The surface this binder covers is a stretch of strands, bordered by loops and by the tail of the target chain. It offers small hydrophobic patches, polar side chains and exposed backbone. The target is an aldehyde-activating protein from a Deltaproteobacteria bacterium, and we approach it with a 72-residue minibinder of three helices.

Here is the target: MRLEGTCHCGNIAIVLETEQAPRDLPLRACACSFCRRHGARTTSDPAGRARVGIQDRALTSRYVFGLRTAEMVVCARCGVYCGAVMREGKQAWAVLNANLFLDPAFDRSAQSVSYEGETAEQRIARRKRLWTPVELLEP

And here is the starting binder: DIVFQIQALSMELQREAKGLDKKERKKLVKSYKKILDKLVKEFKKNSNDEELLDRMENLAALLYKFFEKVKK

Every structure and binding effect we discuss is computed, and none is measured.

At the outset, the binder's first helix lies across the strands, with V3, F4, Q7, S10, M11 and Q14 facing the target. Its third helix adds R55, L59, L62 and F66. Each trial mutates the best binder so far, which we call the parent sequence.

## Trial 1: Positions 4, 7 and 66

Relative to the parent sequence, the combination of F4Y, Q7Y and F66I seems to disfavor complex formation in the model. In the parent, F4 rests on target E4, T6, A13 and V15, Q7 hydrogen-bonds to the backbone of target N11 and G53, and F66 touches target P139. The variant has no reliable pose, so we cannot say which contact suffers.

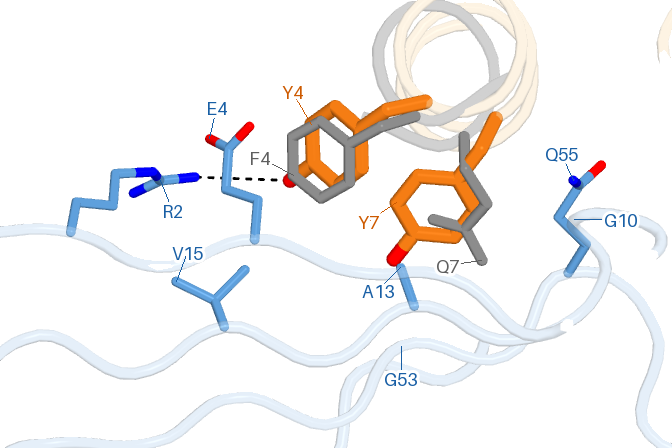
F4Y and Q7Y near target E4, A13, V15 and G53, with old side chains in gray, new ones in orange and target residues in blue. Dashes in these pictures mark polar contacts in a single prediction; a bond that most other predictions lack is treated as absent in the text.

## Trial 2: Positions 7, 10 and 58

By the model's reckoning, the variant with Q7Y, S10L and N58Y is a far weaker binder than the parent. Leucine cannot make the hydrogen bond from S10 to target Q55, and tyrosine may be too bulky to replace Q7 against the backbone. N58 only grazes target R77. Without a dependable pose, the cause remains open.

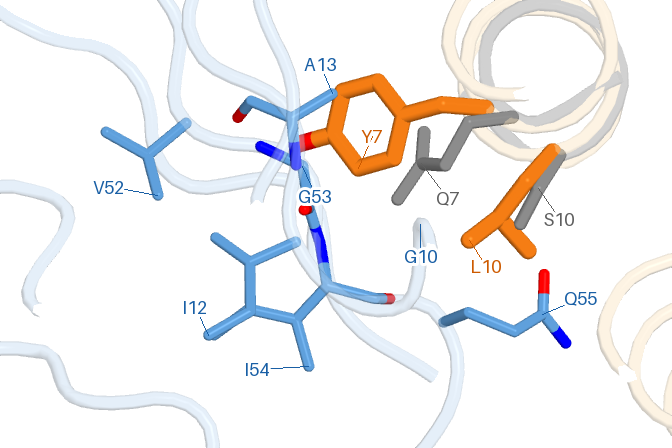
Q7Y and S10L, overlaid on the parent's pose, near target A13, G53 and Q55.

## Trial 3: Position 3

The predicted binding outcome for V3R is a large loss. Valine sits against target T6, and the arginine variant finds no convincing pose. A long, charged side chain probably fits poorly where a compact hydrophobic one lies.

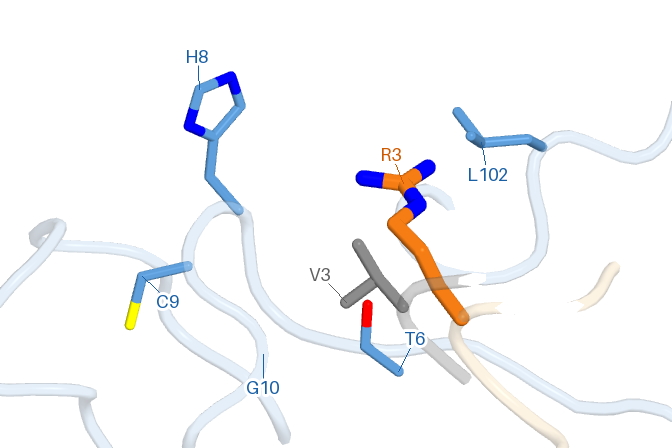
V3R beside target T6, H8 and C9.

## Trial 4: Position 7

Following Q7N, this binder is predicted to bind more weakly. Asparagine keeps the amide that Q7 offers to the backbone of target N11 and G53, but is one carbon shorter. It may fall short in this setting, though the pose is too uncertain to tell.

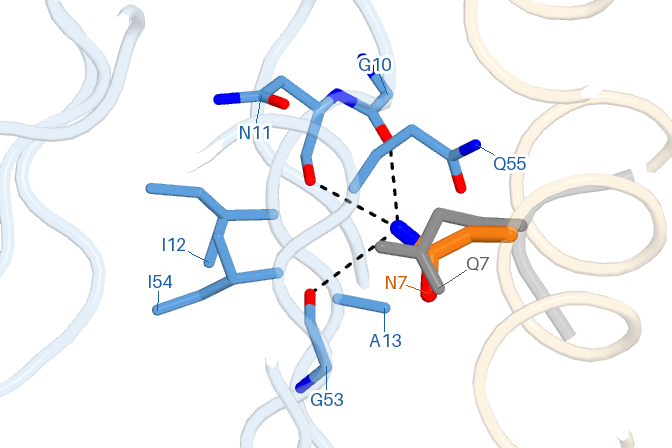
Q7N near target N11, A13 and G53.

## Trial 5: Positions 1, 4 and 11

Together, D1E, F4G and M11E seem to strongly disfavor the modelled complex, leaving no trustworthy pose. D1 has no stable contact. Glycine, however, removes the ring covering the target's strands and tends to loosen a helix, while glutamate puts a charge where M11 lies against target R51, G53 and L137. Either could be costly.

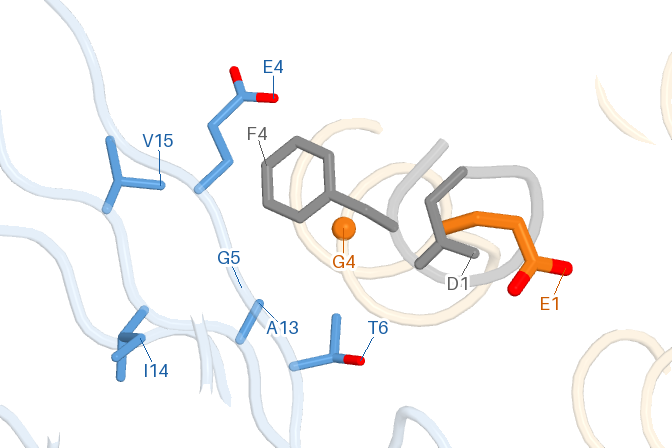
F4G and D1E, overlaid on the parent's pose, with target E4, T6, A13 and V15.

## Trial 6: Position 14

The Q14L variant is, by the model's reckoning, a weaker binder than the parent. Q14 hydrogen-bonds to the backbone of target I54 and E138 and leans on E138 and P139. Leucine cannot make those bonds, which may matter here, although no reliable pose emerges. Our parent is still the starting design.

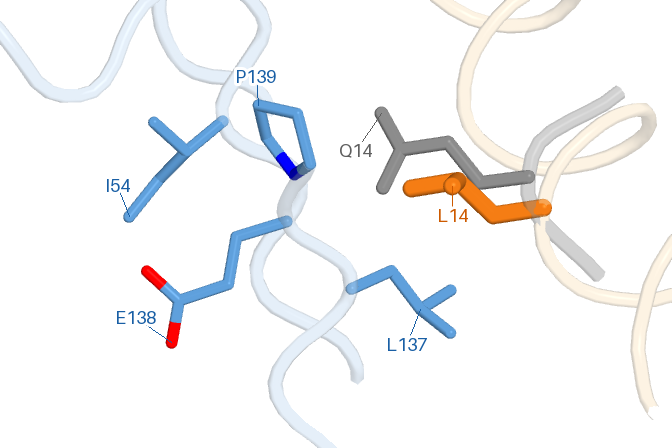
Q14L near target I54, E138 and P139.

## Trial 7: Positions 7, 59 and 63

For Q7N, L59A and L63A, the predicted outcome is a gain, and all three are carried forward. N7 keeps the bonds to the backbone of target N11 and G53 and adds one to that of G10. Binder L59 had rested on target G10, and L63 had only brushed target Q55. As alanines, both hydrogen-bond to Q55 through their own backbone.

Recall that Q7N alone fares worse. Trimming the leucines may let the binder settle closer, within reach of the shorter amide. Meanwhile, binder Q14 loses its bond to target I54.

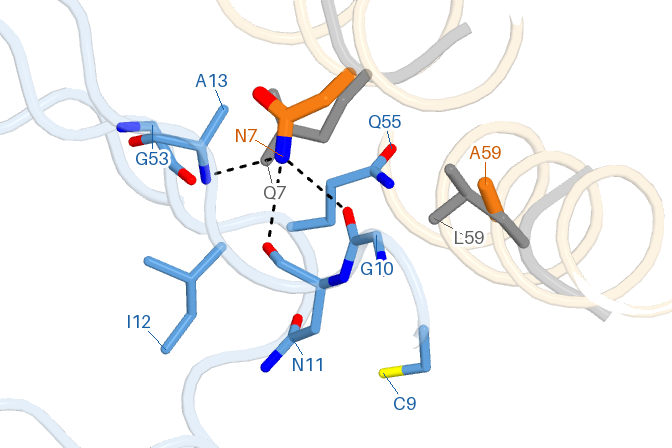
Q7N and L59A among target G10, N11, G53 and Q55.

## Trial 8: Positions 31, 58 and 66

Following S31K, N58Q and F66V, the binder is expected to bind more strongly, and this becomes the parent. Position 31 stays clear of the target, and position 58 still skims target C9 and R77. V66 keeps the contact F66 had with target Q55 but gives up P139, which binder Q14 now touches. The smaller residue may make room for the target's tail, but no mutation is tested alone.

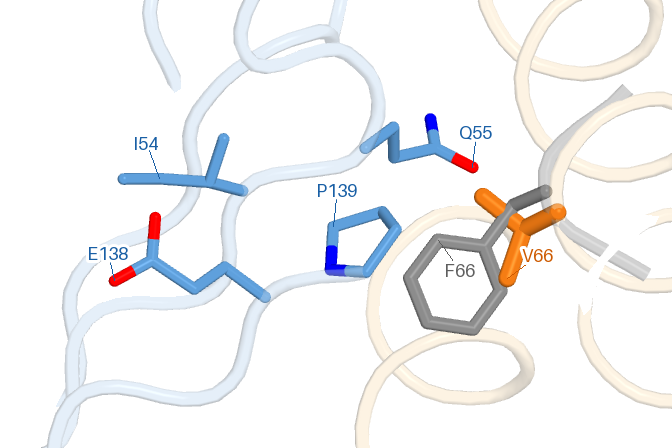
F66V near target Q55 and P139.

## Trial 9: Positions 10, 14 and 59

Relative to the parent, S10A, Q14Y and A59L seem to strongly disfavor complex formation in the model. Alanine loses the serine's hydrogen bond to target Q55, and binder L59 returns to target G10 without the backbone bond to Q55. Y14 still lies on the tail but bonds to the backbone of Q55 instead of E138. Disturbing the network around Q55 is a plausible cause.

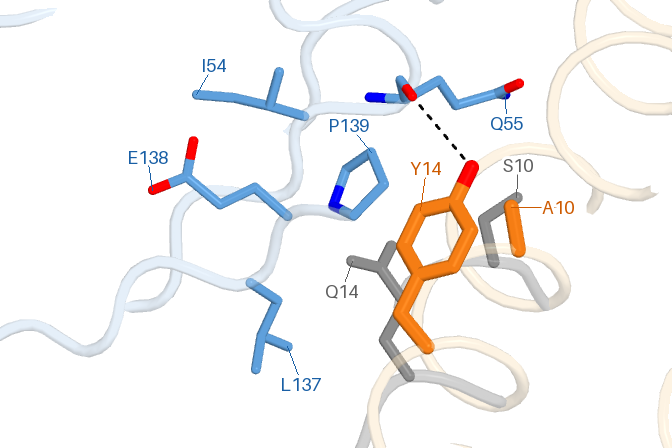
Q14Y and S10A near target Q55, E138 and P139.

## Trial 10: Position 62

The model reckons the L62H variant a much weaker binder, with no settled pose. Leucine nestles against target N11, Q55 and D56. Those neighbors are polar, yet a flat, polar ring apparently cannot stand in for the branched hydrocarbon packed among them.

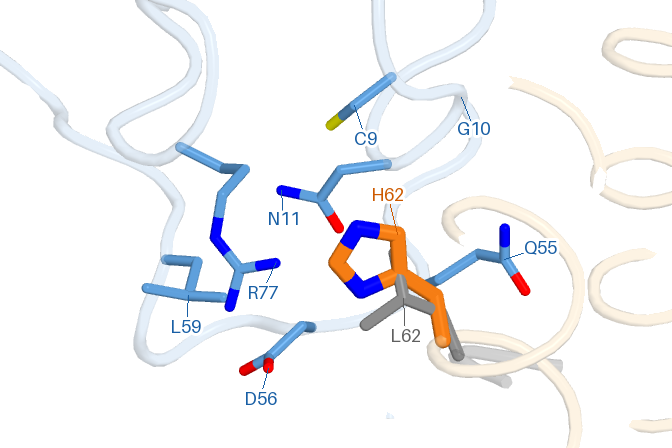
L62H among target N11, Q55 and D56.

## Trial 11: Position 10

With the parent as the point of comparison, S10A is a large predicted loss. Removing a single hydroxyl removes the hydrogen bond to target Q55. Alanine hardly reaches that residue, and binder N7 stops packing against it too. The serine probably holds Q55 in place, and its loss could be enough to explain trial 9.

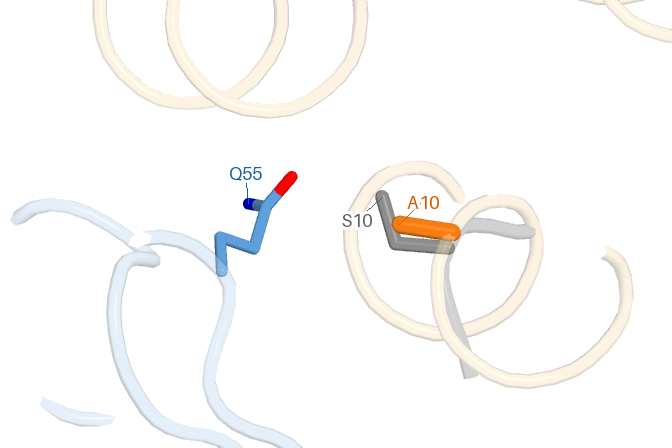
S10A beside target Q55.

## Trial 12: Position 14

Following Q14L, this binder is predicted to bind more strongly, and we keep the mutation. Leucine gives up the bond to the backbone of target E138 but still packs against E138 and P139, while binder Q58 comes to rest on target C9.

This same mutation loses in trial 6. There, glutamine also bonds to target I54, and position 66 holds a bulky phenylalanine. With those gone, hydrophobic packing may be the better bargain.

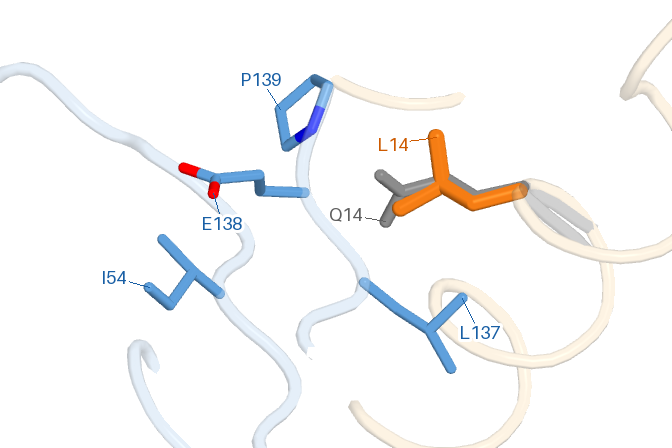
Q14L beside target L137, E138 and P139.

## Trial 13: Positions 27, 42 and 50

K27A, E42D and E50K seem to leave predicted complex formation about unchanged, so the parent stays. None of these positions holds a lasting contact with the target, before or after. A salt bridge from binder R15 to target E135 disappears at no evident cost.

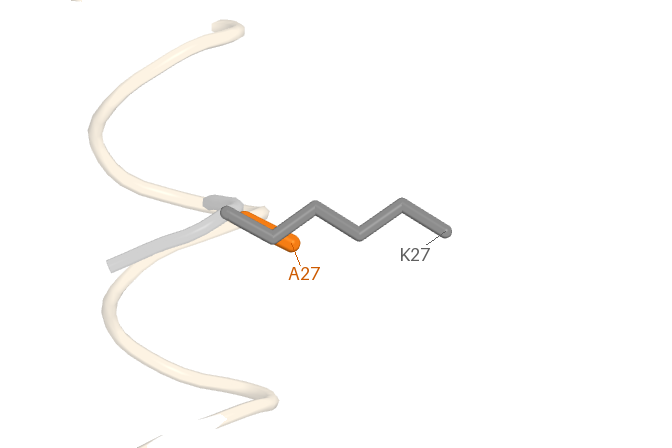
K27A, with no target residue near enough to draw.

## Trial 14: Position 15

By the model's reckoning, the R15E variant is about as good a binder as the parent, and it is not kept. Arginine pairs with target E135 but sits near the positive R51. Glutamate escapes that repulsion only to meet a like charge in E135. With both charges nearby, neither sign appears to have an advantage.

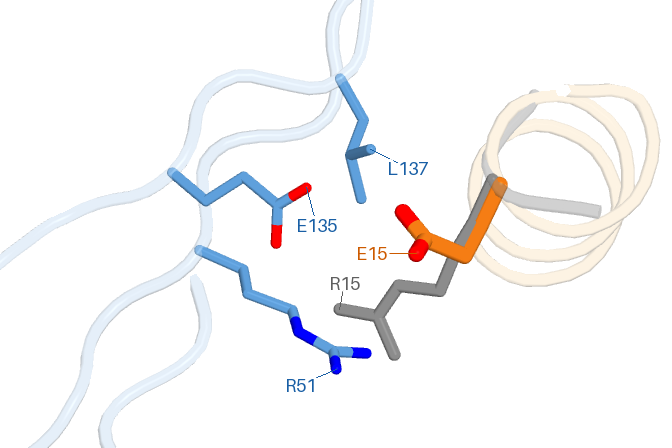
R15E near target R51 and E135.

## Trial 15: Positions 6, 35 and 57

The predicted outcome for I6V, I35K and E57D is a wash, and we retain the parent. Position 6 loses a glancing touch on target Q55, and the other two stay off the target. Elsewhere contacts shuffle, with binder Q58 trading packing on target C9 for a hydrogen bond to target R77.

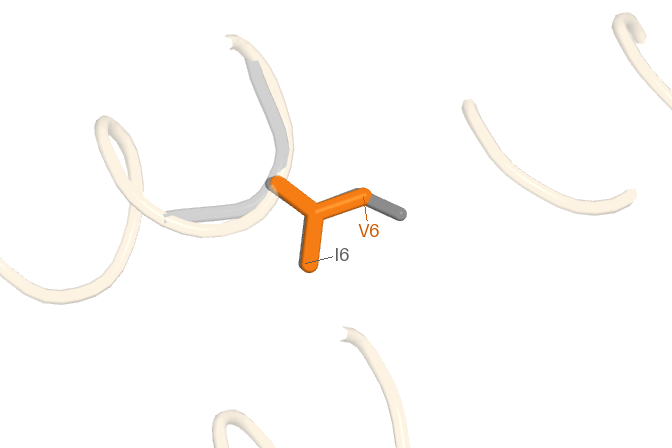
I6V, with no target residue within drawing range.

## Trial 16: Positions 4, 6 and 55

Following F4I, I6L and R55Q, the binder is expected to bind more weakly. Position 6 remains marginal, and the new glutamine preserves the arginine's bond to the backbone of target H8. Isoleucine at position 4 picks up target G5 but loses A13 and V15, which the phenyl ring spans. That is the likeliest cause, though binder K18 also loses its salt bridge to target E135.

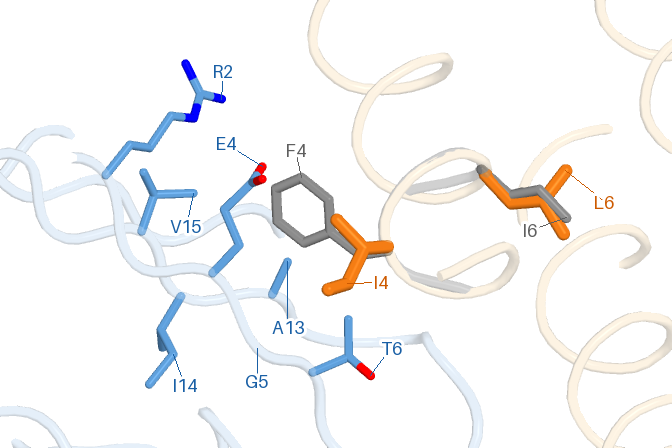
F4I and I6L, with target E4, T6, A13 and V15.

## Trial 17: Position 59

Relative to the parent, A59D seems to disfavor the modelled complex. Aspartate presses on target G10 and hydrogen-bonds to target Q55, but the bond from the binder's backbone is gone. As with leucine here, a larger side chain may prevent a close approach, and a partly buried charge would add to the cost.

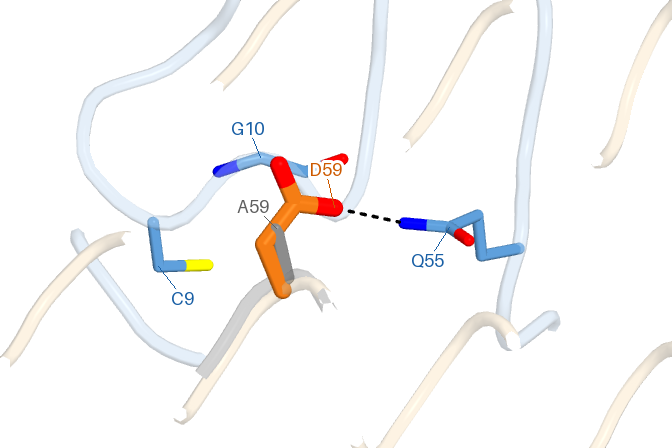
A59D near target C9, G10 and Q55.

## Trial 18: Positions 10, 59 and 69

The variant with S10A, A59E and K69L is, by the model's reckoning, a far weaker binder, with no credible pose. It drops the serine hydroxyl and enlarges position 59, both beside target Q55. It also replaces a lysine that touches target P139 but lies near the positive R57. Since S10A alone is so costly, we learn little about the other two.

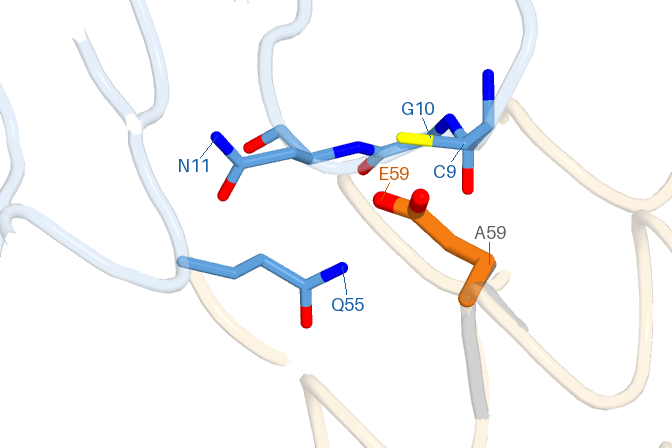
A59E, overlaid on the parent's pose, near target G10, N11 and Q55.

## What this target wants

The best design comes from trial 12 and carries Q7N, Q14L, S31K, N58Q, L59A, L63A and F66V. It is predicted to bind far better than the start, with a confidently modelled interface.

Its sequence is: DIVFQINALSMELLREAKGLDKKERKKLVKKYKKILDKLVKEFKKNSNDEELLDRMEQAAALAYKVFEKVKK

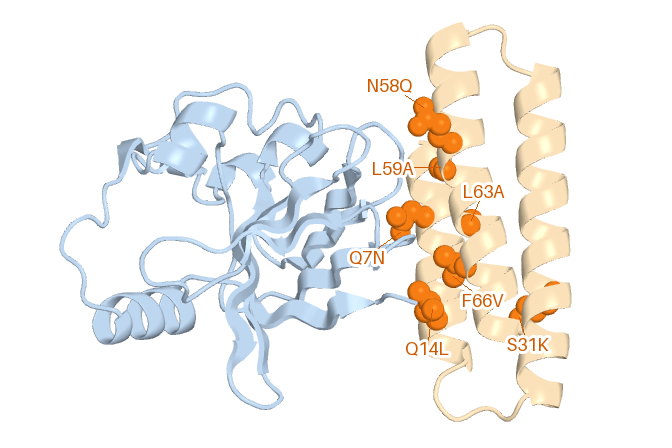
The final complex, with the target in pale blue, the binder in pale orange and side chains that differ from the start as orange spheres.

Above all, the predictions favor a close fit around target Q55. That means a serine at binder position 10 to hydrogen-bond with it, leucine at 62 to pack beside it, and alanines at 59 and 63 that let the backbone approach. In that setting they favor asparagine at 7 against the target's exposed backbone and, with valine at 66, leucine at 14 against its tail.

Across the strands, they favor keeping the compact V3 and the broad ring of F4, and probably M11, although the last two are changed only alongside other residues. The charge at 15 and the tested positions away from the interface seem to matter little.

They argue against arginine at 3, histidine at 62, a large or acidic residue at 59, and losing the hydroxyl at 10. Finally, avoid judging a mutation apart from its neighbors: Q7N and Q14L each lose on their own in the starting design, yet both belong to the best predicted binder.